# Side-chain requirements of a nanobody against a DUF721 domain-containing protein

The surface that the nanobody covers on its target, a DUF721 domain-containing protein from unclassified Acidobacteriota, is largely helical and mixes hydrophobic, polar and charged side chains. All structures and binding effects described here are computed, and none is measured.

Target sequence: MMPIDPAVRSLIAAFRKSPRWDGELDLQLLQRLWPVLVGPELAGATSVVAVHGSRVVVNVPDQIWRKQLIRIRPQLLARMNEPWATPWITEIAFTYEN

Starting nanobody sequence: QVQLQESGGGLVQPGGSLRLSCAASGFTISNQDMNWVRQAPEKGLEWVSAIIGPGDSKYYKDSVKGRFTVSRDNAKNTLYLQMNSLKPEDAAQYYCAKLFVIGNRIYFYRGQGTQVTVSS

A model of the two together, with the target as the first chain:
Amino acid sequence: MMPIDPAVRSLIAAFRKSPRWDGELDLQLLQRLWPVLVGPELAGATSVVAVHGSRVVVNVPDQIWRKQLIRIRPQLLARMNEPWATPWITEIAFTYEN
Amino acid sequence: QVQLQESGGGLVQPGGSLRLSCAASGFTISNQDMNWVRQAPEKGLEWVSAIIGPGDSKYYKDSVKGRFTVSRDNAKNTLYLQMNSLKPEDAAQYYCAKLFVIGNRIYFYRGQGTQVTVSS
Repeated sequence: MMPIDPAVRSLIAAFRKSPRWDGELDLQLLQRLWPVLVGPELAGATSVVAVHGSRVVVNVPDQIWRKQLIRIRPQLLARMNEPWATPWITEIAFTYEN
Repeated sequence: QVQLQESGGGLVQPGGSLRLSCAASGFTISNQDMNWVRQAPEKGLEWVSAIIGPGDSKYYKDSVKGRFTVSRDNAKNTLYLQMNSLKPEDAAQYYCAKLFVIGNRIYFYRGQGTQVTVSS
């Protein structure tokens, strides 16, 4: 429910302009933001596990969680792009272990 | 205003049965993806069962398959979980839940829950 703090958005924008910023830092930042982006209930059951270019991989507990998240993928994609000055995520994949 | 209200929990002996109800208000449950989840003390939230969209496809965690049945009554706007052959490991606070998107925000909403206790 909480919006991203404007001060946090400004810091993210500043860090992404650094020549040292890379995809591993995008992953770590997404992981730290995850509870704010999707709320504590969903964040407690899921996790961001990888970033490959513009593709973000989210681990979920099972196939049923995956099916439900796929149904809201466009909204989840929009939400995940909100912290960044320029949207960059174009794909979300969901994984689970049997 | 969305509300989910669980009821029907209680104390049963191993092998007993309970029927949980989840009365929904503020939205219509027909054709919606609805879930039963549970949480035992000091454990994470565990998915138990789901009834999915149009067609009412039903899904269960392997450990409850054959013992639990999810259903809904669209006229009463109520979701049910019939629990048979209850085991001590089924003891938990049970919640009905739905993934909502409101504006640009995502909520995994659940009610206050109802307690199921299986006597030792």

Numbering runs sequentially along each chain and follows no antibody scheme. Each trial makes replacements in the parent sequence, meaning the best design so far, and only improvements are carried forward.

## CDR1 and the target's central polar residues

The first trial, Asn35Ser, replaces a CDR1 residue that hydrogen-bonds to target Gln68. The variant is predicted to bind less avidly than the parent sequence. No reliable pose emerges, but serine may be too short to make that bond.

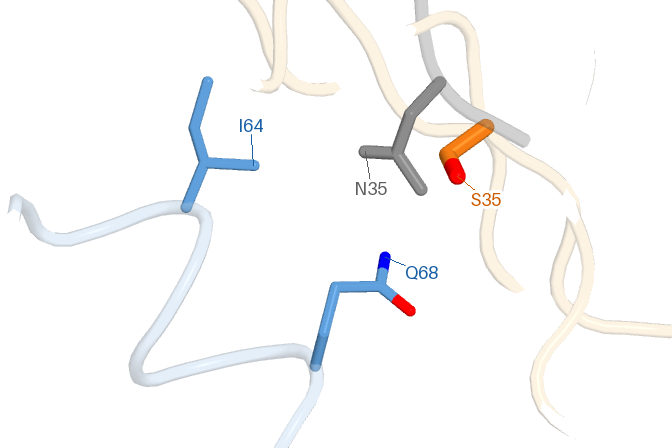
Asn35Ser beside target Ile64 and Gln68, with the old side chain gray, the new one orange and target residues blue. In every panel, a dashed line is a polar contact in that particular model; the text follows the consensus of the predictions, so the two can differ.

Asp33Thr alters a nearby residue that rests against target Gln68 and Arg71 and forms a salt bridge with the latter. In the model, this variant seems to bind less strongly than the parent sequence. Its placement is uncertain, though the loss of a charge complementary to the arginine is a plausible cause.

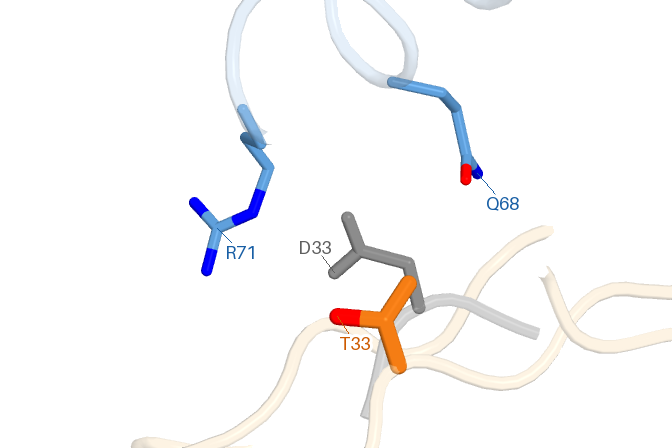
Asp33Thr with target Gln68 and Arg71.

## The CDR2 and CDR3 flanks

Tyr59Ser, Leu99Ile and Arg105Tyr are tried together. In CDR2, Tyr59 touches target Ile64 and hydrogen-bonds to Lys67. In CDR3, Leu99 lies against target Gln68 and Ile72, while Arg105 pairs with target Glu82 but also meets the like-charged Arg79. The variant looks like a better predicted binder and becomes the parent sequence.

Ser59 and Ile99 keep their predecessors' packing partners, and Tyr105 only grazes the two charged residues. Binder Ile106 gains target Gln75, and binder Phe108 exchanges target Trp65 for Leu42. Relief of charge repulsion may contribute, although no replacement can be credited alone.

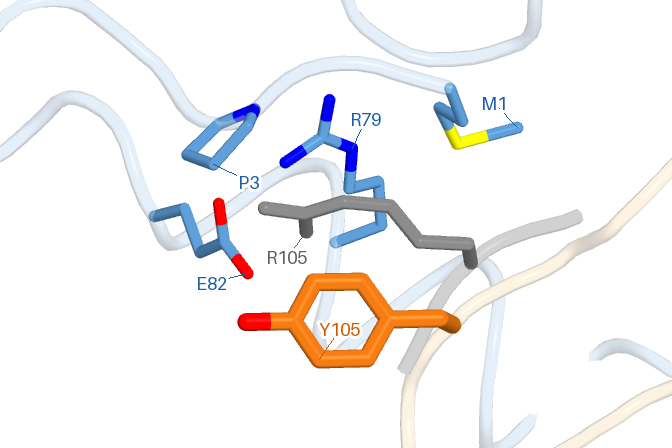
Arg105Tyr with target Met1, Pro3, Arg79 and Glu82.

Asn35His, Ser59Trp and Phe108Asn alter residues that contact, respectively, target Gln68, Ile64, and the Glu41 and Leu42 pair. Upon these replacements, the complex is predicted to form far less readily. The variant cannot be placed with confidence. Crowding by the two larger side chains or loss of the phenyl ring's packing could be responsible.

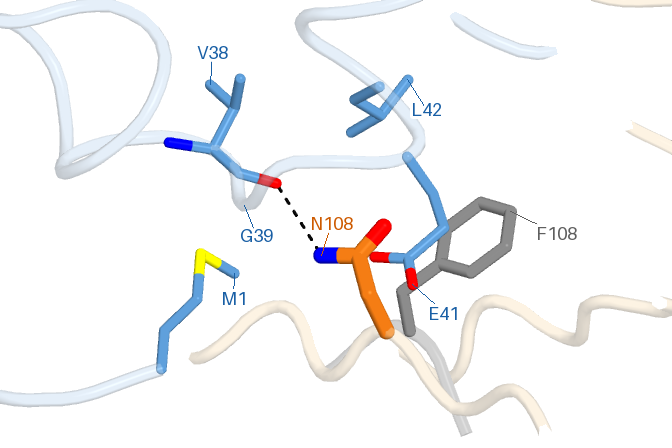
Phe108Asn with target Met1, Val38, Gly39, Glu41 and Leu42.

The next trial combines Gly53Glu, Ser59Val and Phe108Tyr. The backbone of Gly53 hydrogen-bonds to target Arg71, Ser59 touches target Ile64, and Phe108 covers target Glu41 and Leu42. The variant is expected to bind far less avidly than the parent sequence. No dependable structure results. The loop may need glycine's flexibility, but the three effects cannot be separated.

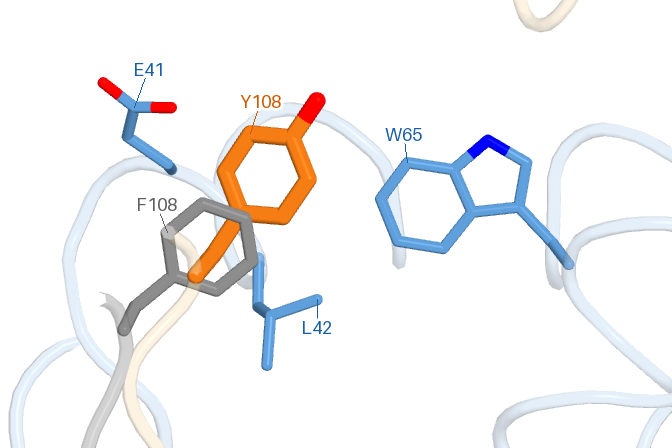
Phe108Tyr with target Glu41, Leu42 and Trp65.

Ile52Thr changes a CDR2 side chain lying against target Ile64 and Lys67. Its modelled binding seems weaker than that of the parent sequence. Thr52 retains only the isoleucine contact, while binder Ser59 gains a hydrogen bond to target Asp62 and binder Phe108 regains target Trp65. These gains apparently fail to offset the smaller side chain's reduced packing.

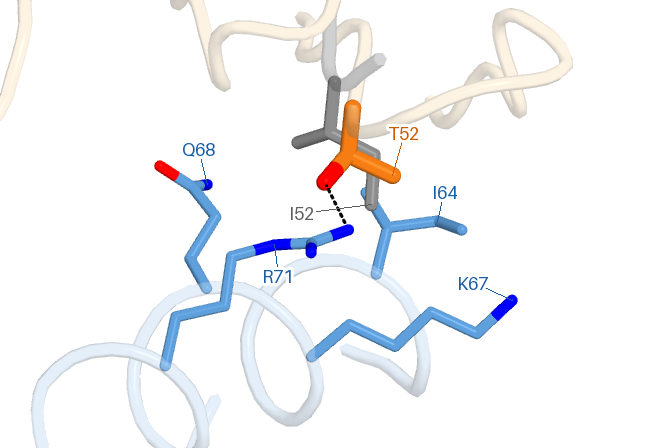
Ile52Thr with target Ile64, Lys67, Gln68 and Arg71.

Asp33Gln, Ile106Asp and Phe108Lys are made together. Asp33 engages target Gln68 and Arg71, Ile106 sits among target Met1, Ile72, Gln75 and Leu76, and Phe108 meets target Glu41 and Leu42. Computationally, the variant looks like a far worse binder than the parent sequence. Its pose is unresolved, but it removes a salt-bridging charge and puts charges at two hydrophobic positions, all probably costly.

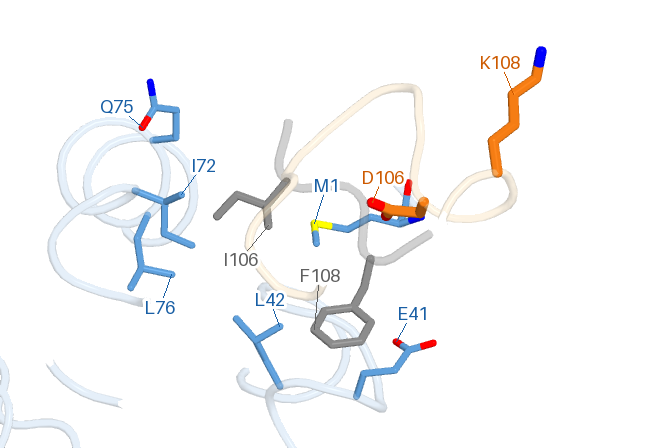
Ile106Asp and Phe108Lys laid onto the parent's pose, with target Met1, Glu41, Leu42, Ile72, Gln75 and Leu76.

## Around target Ile64, Lys67 and Arg71

Asp33Lys changes only the residue that touches target Gln68 and pairs with Arg71. Upon this replacement, the complex is expected to form far less readily. There is no trustworthy pose, but a penalty larger than threonine's suggests that repulsion from the arginine adds to the lost attraction.

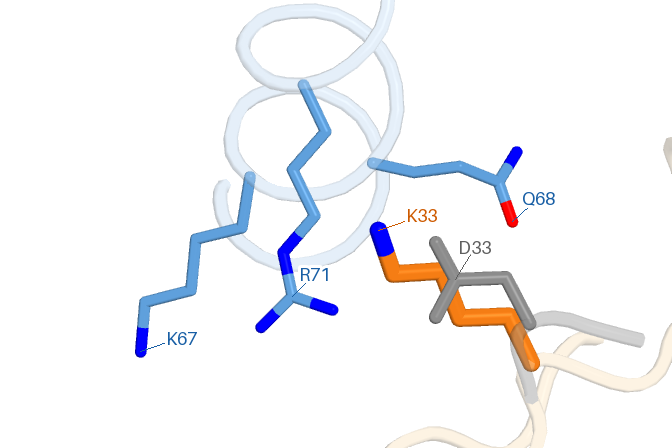
Asp33Lys with target Lys67, Gln68 and Arg71.

Ser59Lys replaces the serine resting on target Ile64. The variant is predicted to bind far less avidly than the parent sequence. Its contacts cannot be assigned. Because the starting design accommodates tyrosine here, a positive charge near target Lys67 is a likelier cause than size alone.

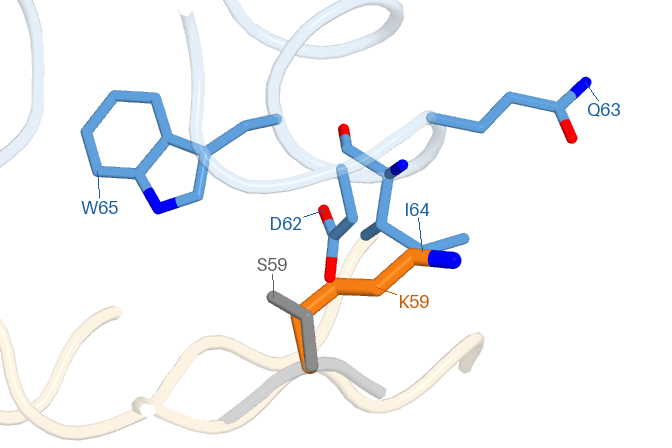
Ser59Lys laid onto the parent's pose, with target Asp62, Gln63, Ile64 and Trp65.

Pro54Asp alters a CDR2 residue in marginal contact with target Arg71. In the model, the variant seems to bind more strongly, and it becomes the parent sequence. Asp54 forms a salt bridge with that arginine, and binder Ser59 gains a hydrogen bond to target Asp62. The benefit probably arises because arginine's broad guanidinium group can engage another carboxylate alongside binder Asp33.

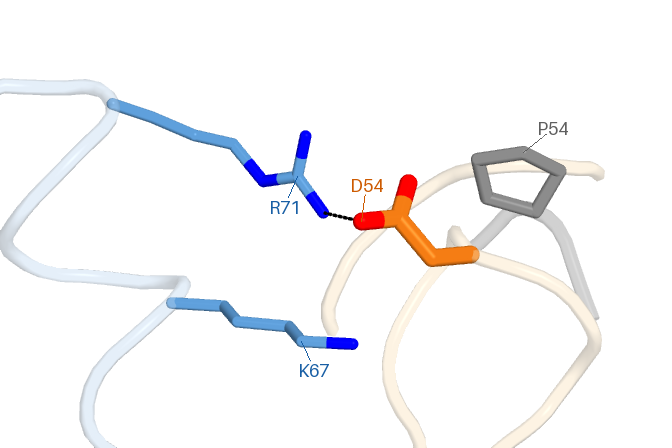
Pro54Asp with target Lys67 and Arg71.

Asn31Asp, Lys58Thr and Tyr105Asp come next. Asn31 has no stable partner, Lys58 brushes target Ile64, and Tyr105 lies on target Pro3. The variant looks like a worse predicted binder than the parent sequence. Neither aspartate holds a contact, and Thr58 remains peripheral. Binder Leu45, Ile52 and Phe108 lose target Pro40, Gln68 and Leu42, respectively. This loosening may explain the result, though its source is unclear.

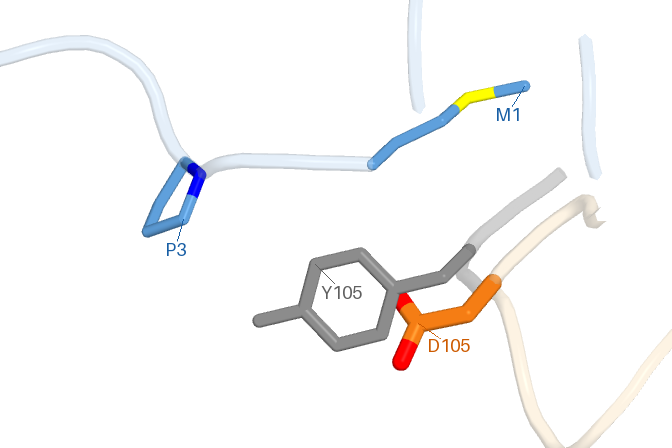
Tyr105Asp with target Met1 and Pro3.

Ile52Gln replaces a side chain that now touches target Ile64, Lys67 and Gln68. Upon this replacement, the complex is predicted to form more readily, and the variant becomes the parent sequence. Gln52 lies against target Arg71 and hydrogen-bonds to it. The pose shifts, moving framework Leu45 from target Pro40 to Trp65 and bringing framework Trp47 onto target Ile64 and Gln68. Binder Asp33 and Asn35 both release target Gln68. The reach of the new amide and the framework packing apparently outweigh these losses.

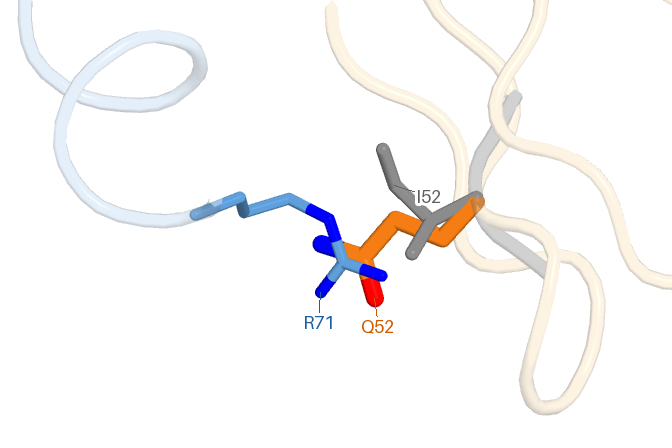
Ile52Gln with target Arg71, the previous binder laid onto the new pose.

## The rim and the CDR2 face

Ser57Asn changes a CDR2 residue with no persistent target contact. The variant is expected to bind about as well as the parent sequence and is not retained. Asn57 also finds no partner, which probably explains the indifference.

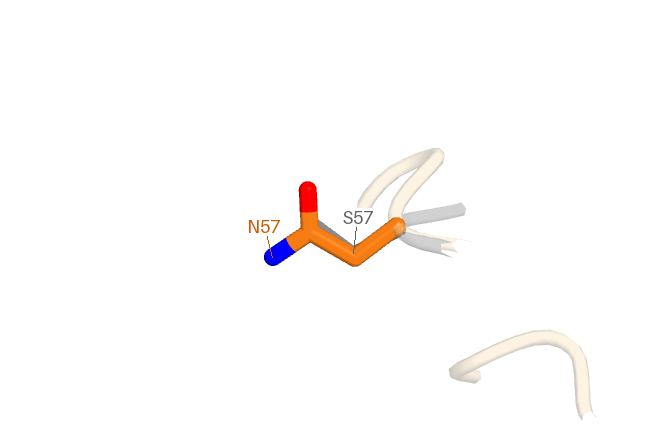
Ser57Asn, with no target residue near enough to be drawn.

Tyr107Phe alters a CDR3 ring that rests on target Met1. Modelled binding seems about as strong as before, and the parent sequence stands. Phe107 makes no steady contact, suggesting that the methionine contributes little here.

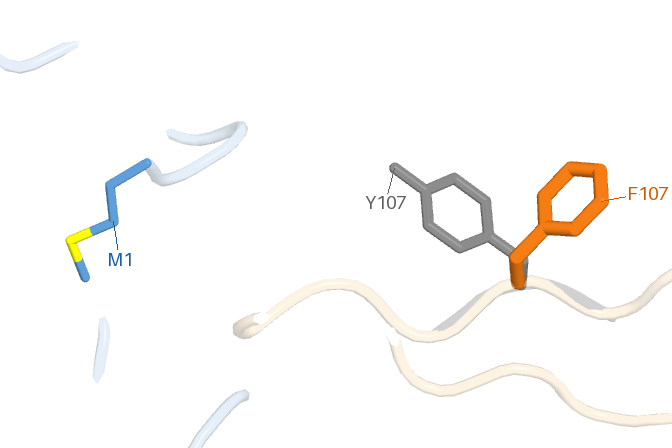
Tyr107Phe with target Met1.

Gln52Asp replaces the glutamine that touches and hydrogen-bonds to target Arg71. The variant looks like a far worse predicted binder than the parent sequence. Asp52 instead contacts target Ile64 and forms a salt bridge with Lys67. The pose shifts, restoring the CDR1 contacts with target Gln68, but binder Leu45 leaves target Trp65 for Glu41, and binder Trp47 loses target Ile64 and Gln68. Aspartate may be too short to sustain the arrangement that glutamine supports.

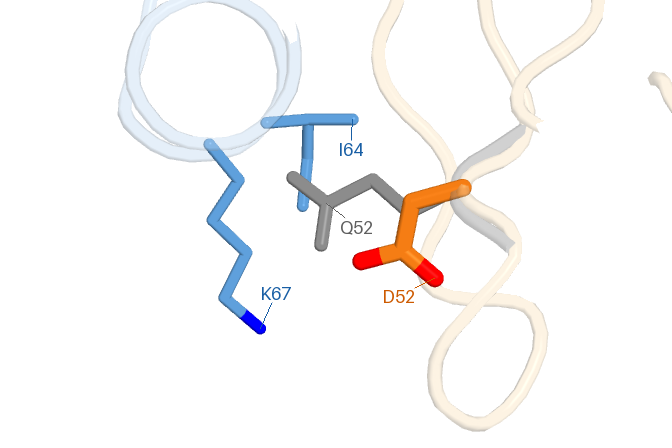
Gln52Asp with target Ile64 and Lys67, the previous binder laid onto the new pose.

Asn104His changes a CDR3 residue that skims target Ala78, Arg79 and Glu82. Upon this replacement, the complex is predicted to form about as readily, so asparagine stays. His104 touches the same residues just as lightly, consistent with a tolerant edge position.

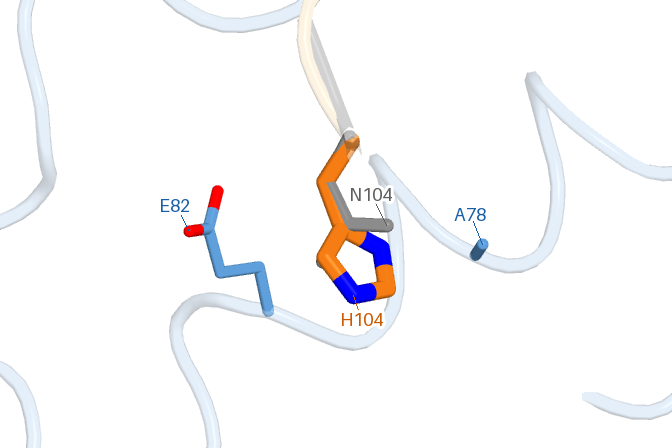
Asn104His with target Ala78 and Glu82.

Tyr105Gly replaces a ring now lying against target Met1, Pro3 and Arg79. The variant is expected to bind about as well as the parent sequence, which is kept. Gly105 has no lasting contact, so the ring's packing appears dispensable. Any earlier benefit at this position may have come from removing arginine.

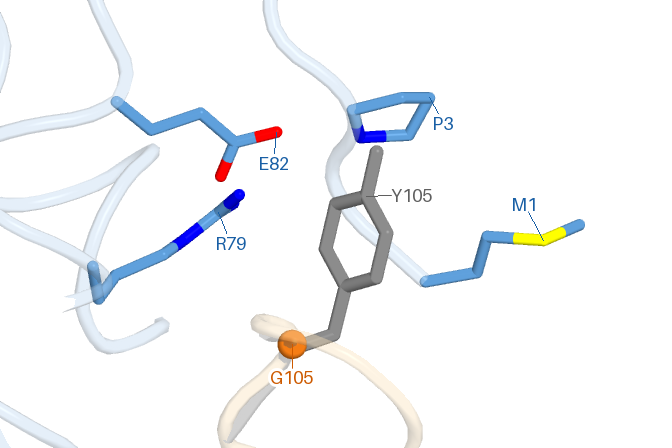
Tyr105Gly with target Met1, Pro3, Arg79 and Glu82.

## The interface as a whole

The best design carries Ile52Gln, Pro54Asp, Tyr59Ser, Leu99Ile and Arg105Tyr. It is predicted to bind far better than the starting nanobody, through a confidently modelled interface.

Final nanobody sequence: QVQLQESGGGLVQPGGSLRLSCAASGFTISNQDMNWVRQAPEKGLEWVSAIQGDGDSKSYKDSVKGRFTVSRDNAKNTLYLQMNSLKPEDAAQYYCAKIFVIGNYIYFYRGQGTQVTVSS

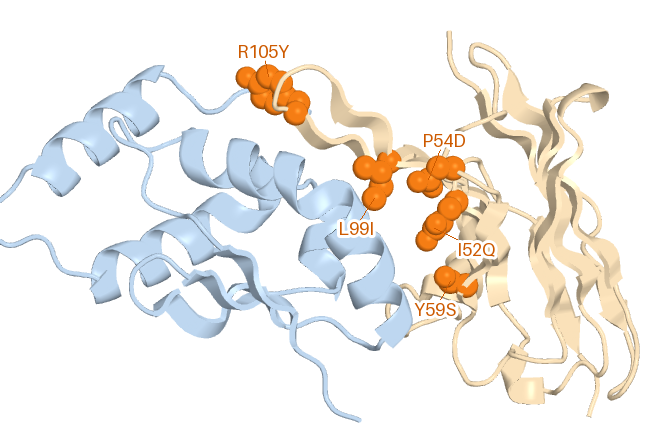
The final complex, with the target pale blue, the binder pale orange and side chains that differ from the start as orange spheres.

The predictions favor a binder that surrounds target Arg71 with aspartates at positions 33 and 54 and a longer, neutral glutamine at 52. In the favored pose, framework Leu45 and Trp47 together cover target Ile64, Trp65 and Gln68, while binder Ser59 touches target Ile64. Binder Lys61 pairs with target Asp62, and binder Tyr60 and Asp62 hydrogen-bond to target Gln63.

Hydrophobic CDR3 residues complete the interface, with Ile99, Val101 and Ile106 along target Ile72, Gln75 and Leu76, and binder Phe108 on target Glu41 and Leu42. These appear worth preserving, although none is tested alone. Binder positions 57, 104, 105 and 107 tolerate the single replacements tried.

The predictions disfavor lysine at binder positions 33 and 59, threonine at 33, short polar residues at 52 and, at least in the starting pose, serine at 35. Negative charge is favored only where it is suitably placed, since aspartate forms a salt bridge at either 52 or 54 yet improves predicted binding only at 54.